Scientist: A tyrosine sits on a helix at this site, among lysines and close to a strand. What protein is it part of?

Colleague: Small ribosomal subunit protein uS4 from Flavobacteriales. The structures and binding effects I describe are all computed, and none is an experimental result.

Scientist: The target sequence is MYINKMARYIGPKNKRSIKFGIKNKRYPTGKPKIINFNKSNYSIQLLEKQKIKYIYGILEKQFRKIFEKAYKKKGITGEILLQLCESRLDNVVYRLNFANTRPGARQLVTHRHIFVNGKIVNIPSFTLKPGDRISVKEKLKDETIKQISKKKPKSWLKLELKFNQITGIFKYIPMRDQLTEKIKERLVVELYSK

The starting nanobody is QVQLQESGGGLVQAGGSLRLSCAASGRTSDLEIIGWFRQAPGKEREFVATVIWPLNVLVYADFVKGRFTLSRDNAKNMVYLQMNSLKPEDTAVYYCGANYKFLGPPTPESYKYWGQGTQVTVSS

With each chain numbered sequentially, that tyrosine is target Y54. What does E32->P in the binder's CDR1 do?

Colleague: It ranks far better and becomes the baseline. The glutamate only grazes target Y27, whereas proline packs against target Y54, probably giving the aromatic ring a rigid, nonpolar partner. Contacts elsewhere rearrange too, so that may be only part of the gain.

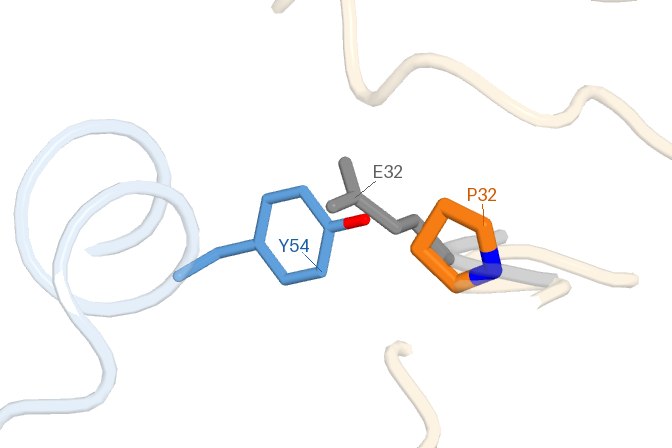
E32->P near target Y54, with the old binder overlaid on the new pose, the old side chain gray, the new orange and target residues blue. Only one of the repeated predictions is pictured each time, with dashes for its possible hydrogen bonds; some don't hold up in repeat predictions, and the text doesn't count them.

Scientist: And Y100->V in CDR3?

Colleague: Predicted binding is about the same, so the baseline stays. The tyrosine skims target Y54, while valine hydrogen-bonds to it through the backbone. Binder N74 loses target Y27, perhaps offsetting that bond.

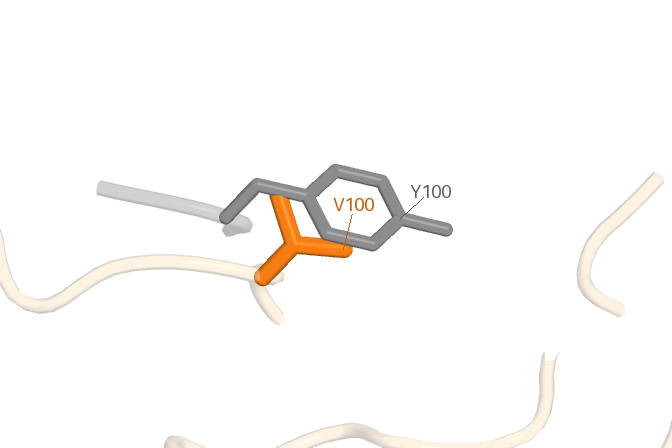
Y100->V, with no target residue near enough to draw.

Scientist: What about F102->I, also in CDR3?

Colleague: That variant ranks far worse. Phenylalanine lies against Q50, K51 and Y54 on the target helix, and isoleucine loses Q50. A short, branched chain may cover this surface less well than a flat ring.

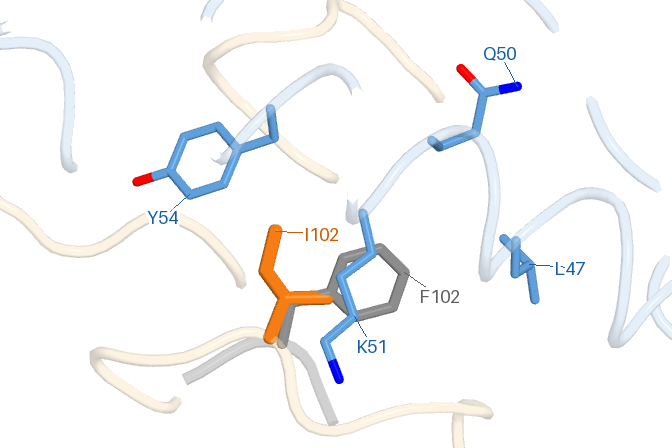
F102->I with target L47, Q50, K51 and Y54.

Scientist: How does V59->R in CDR2 fare?

Colleague: Predicted binding is far weaker, and no reliable pose emerges. Valine packs against target I35 and L47, a hydrophobic spot that plausibly cannot accommodate a long, charged side chain.

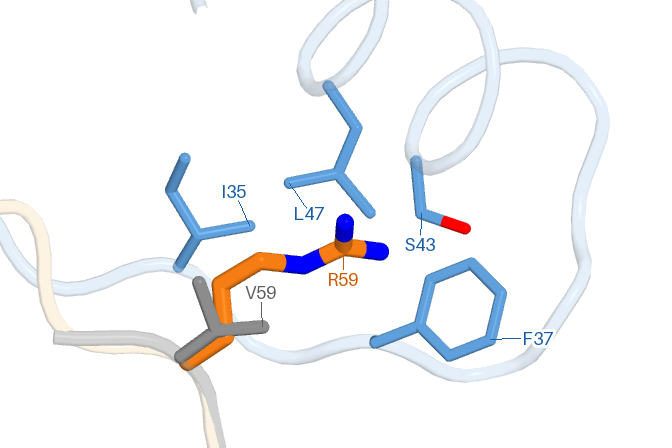
V59->R overlaid on the earlier pose, with target I35, F37, S43 and L47.

Scientist: And the binder's P54->Q?

Colleague: The ranking is essentially unchanged, and proline stays. Both residues pack against target Y54, so this CDR2 contact apparently doesn't require proline's ring.

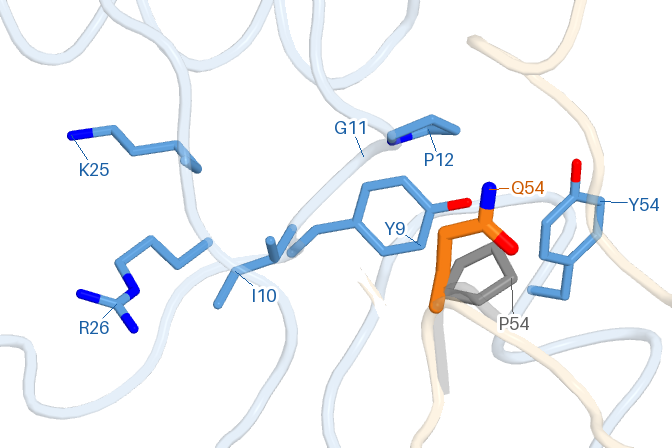
P54->Q with nearby target residues, including K25, R26 and Y54.

Scientist: What happens with V59->M?

Colleague: It ranks far worse, with no dependable placement on the target. Methionine is hydrophobic, so charge alone cannot explain both results here. Like arginine it is longer than valine, suggesting limited room beside target I35 and L47.

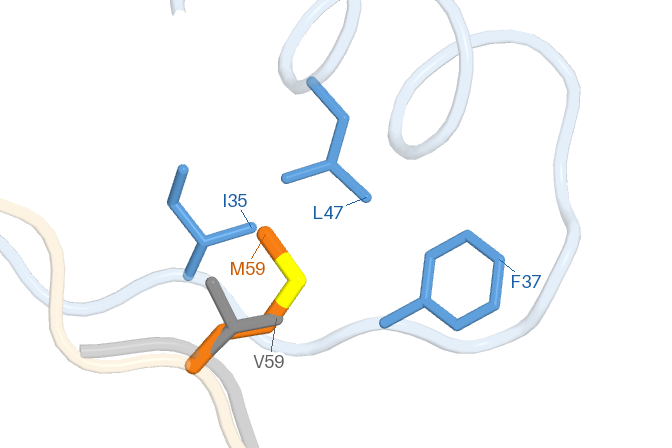
V59->M overlaid on the earlier pose, with target I35, F37 and L47.

Scientist: What about L55->F in CDR2?

Colleague: Predicted binding is weaker. Leucine touches target Q50, K53 and Y54, and phenylalanine gives up Q50. Binder W53 and N74 also lose target Y27, so the bulkier ring may disturb how the binder sits.

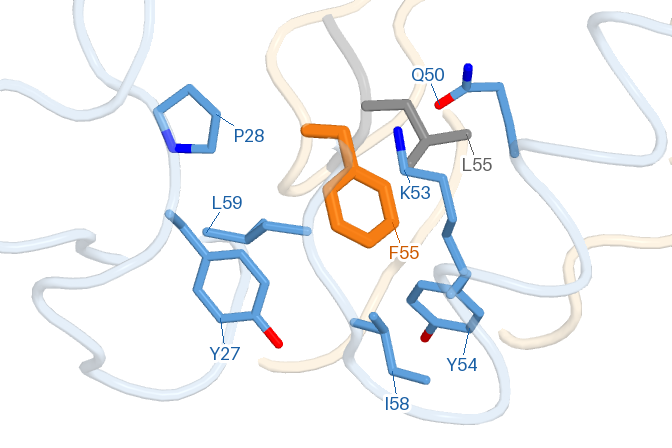
L55->F with surrounding target residues, including Q50, K53 and Y54.

Scientist: And I52->L in the same loop?

Colleague: It ranks level with the baseline and isn't kept. Leucine packs against target Q50, which isoleucine only brushes, but that closer contact brings no evident benefit.

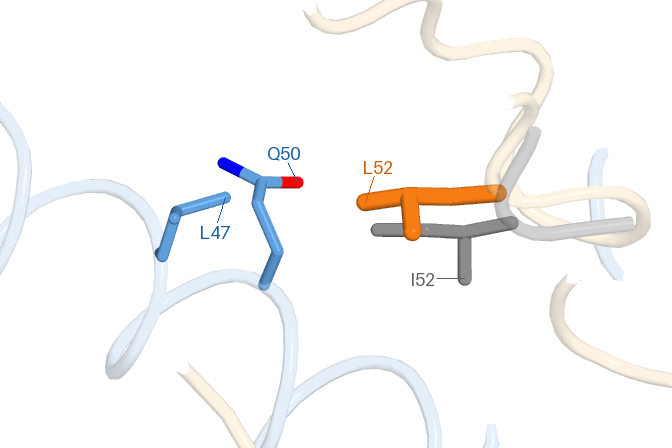
I52->L with target L47 and Q50.

Scientist: What does F102->G do?

Colleague: Predicted binding is far weaker, and the pose becomes uncertain. Glycine has no side chain to lay against target Q50, K51 and Y54, and it may also loosen CDR3.

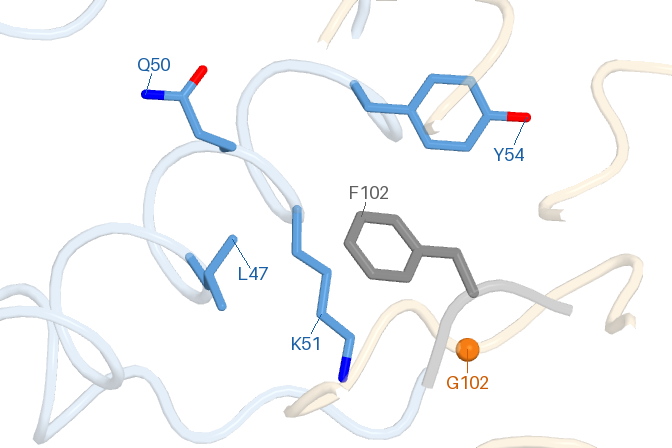
F102->G with target L47, Q50, K51 and Y54.

Scientist: And F102->T?

Colleague: It ranks far worse, also without a trustworthy pose. Small, polar threonine presumably cannot replace the ring's packing on the helix in this baseline.

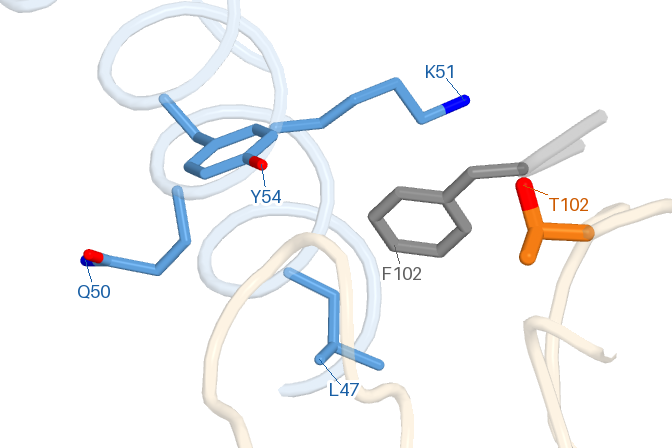
F102->T with target L47, Q50, K51 and Y54.

Scientist: How about F102->M?

Colleague: This variant ranks far worse too. Methionine still reaches target Q50, K51 and Y54, though the pose shifts, so the contacts don't explain the drop. The ring's shape and rigidity may matter here.

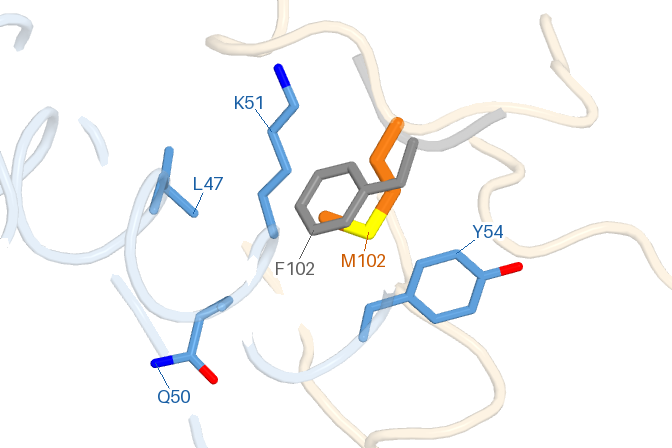
F102->M with target L47, Q50, K51 and Y54.

Scientist: What comes of L55->N?

Colleague: Predicted binding is stronger, and this becomes the baseline, with P32 retained. Asparagine gives up leucine's packing on target K53, keeps Y54, and hydrogen-bonds to both the backbone and side chain of Q50. The pose shifts, and binder P105 regains target F37. Since phenylalanine loses Q50 and ranks worse, engaging that glutamine seems to be what this position rewards.

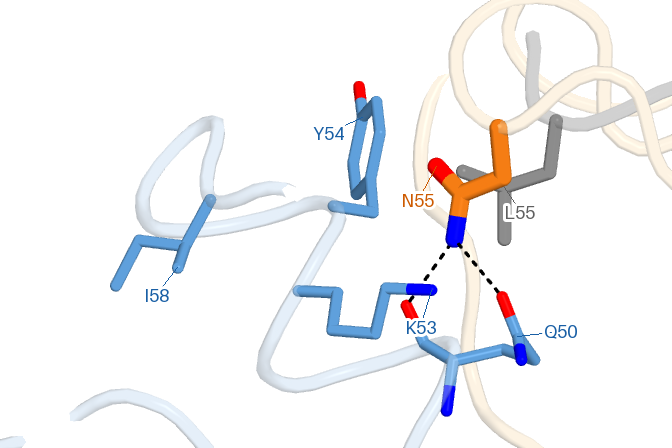
L55->N with target Q50, K53, Y54 and I58.

Scientist: And D30->L in CDR1?

Colleague: It ranks better and joins P32 and N55 in the baseline. Aspartate has no stable contact, while leucine packs against target Y27, a suitable partner for a nonpolar side chain. The pose moves as well: binder I33 and Y100 engage target Y54, while binder L103 and P106 lose target K51 and L47, respectively. The gain may partly reflect that repositioning.

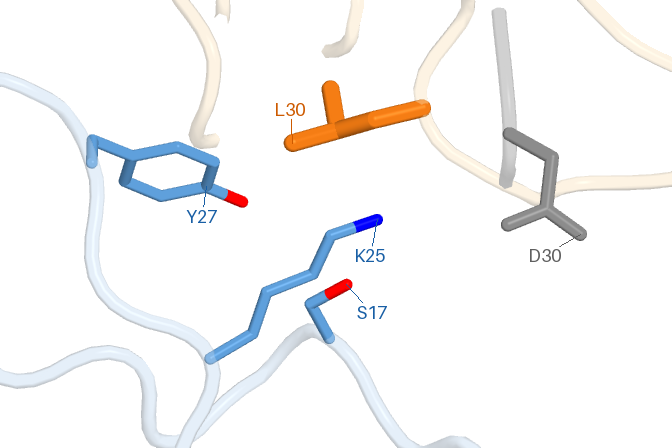
D30->L with target S17, K25 and Y27, the old binder overlaid on the new pose.

Scientist: What about N56->S in CDR2?

Colleague: Predicted binding is far weaker. Asparagine packs against target P28 and P32 and hydrogen-bonds to the backbone of target G30. Serine, probably too short to reach them, keeps only the backbone pairing with target K33. The pose shifts, and binder L30, I33 and N55 lose contacts too.

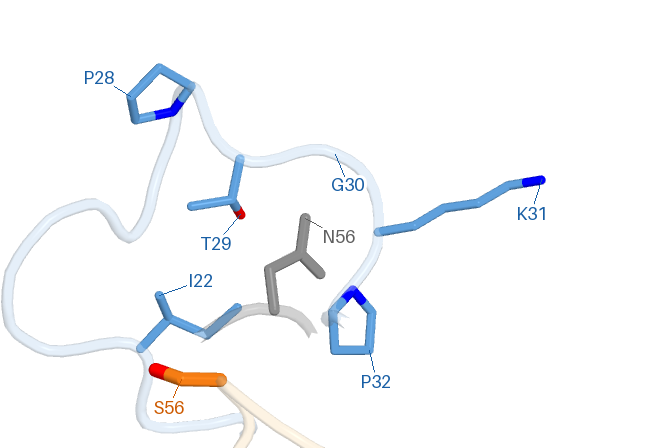
N56->S with target I22 and the loop from P28 to P32.

Scientist: And F102->T on this baseline?

Colleague: It ranks about the same, so phenylalanine stays. The ring packs against target L47, Q50, K51 and Y54, whereas threonine only grazes K51, Y54 and I55. In a shifted pose, binder L30 trades target Y27 for T101 and P103, and binder L31 meets target K25. Those contacts may compensate. The same change ranks far worse without N55 and L30, so its cost depends on the rest of the binder.

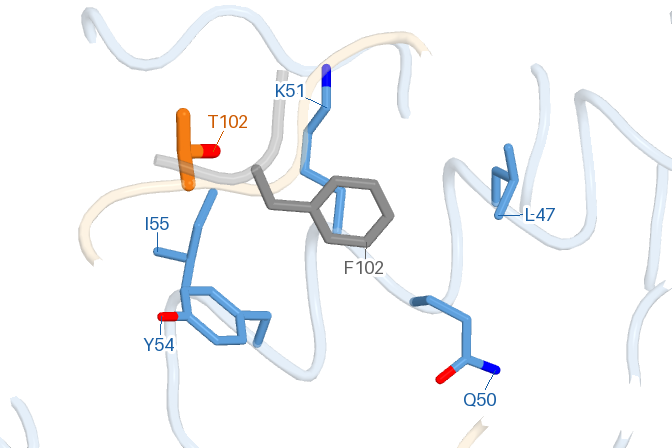
F102->T with target L47, Q50, K51, Y54 and I55.

Scientist: Which design is best overall?

Colleague: The one with D30->L/E32->P/L55->N. It ranks far better than the start, and its predicted interface is confident.

Its sequence is QVQLQESGGGLVQAGGSLRLSCAASGRTSLLPIIGWFRQAPGKEREFVATVIWPNNVLVYADFVKGRFTLSRDNAKNMVYLQMNSLKPEDTAVYYCGANYKFLGPPTPESYKYWGQGTQVTVSS

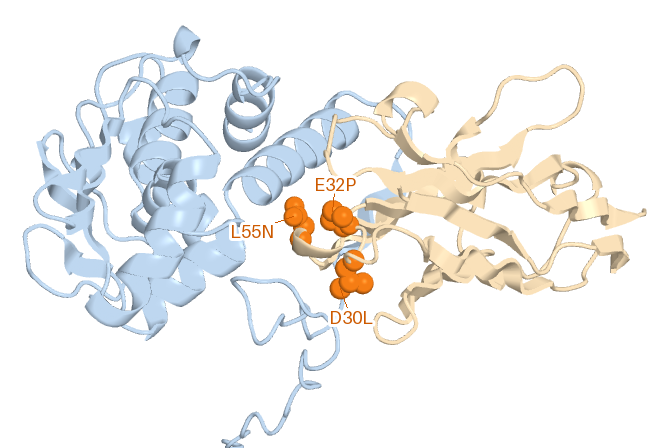
The final complex, with the target pale blue, the binder pale orange and changed side chains as orange spheres.

Scientist: So what does this target want from a binder?

Colleague: The predictions favor nonpolar packing on its tyrosines, with binder P32 on Y54 and L30 on Y27. They favor asparagine at binder position 55 to hydrogen-bond with target Q50, and at 56 to reach the loop around target G30. Binder N56, L58, Y60 and D62 pair backbone to backbone with the target strand at K33, I35 and F37, where a compact hydrophobic V59 fits against target I35 and L47.

Phenylalanine is the safest choice at binder 102, although threonine is tolerated alongside L30 and N55. Binder positions 52, 54 and 100 each accept the substitution tried. The predictions argue against long side chains at 59, a bulky ring at 55 and shortening 56 to serine.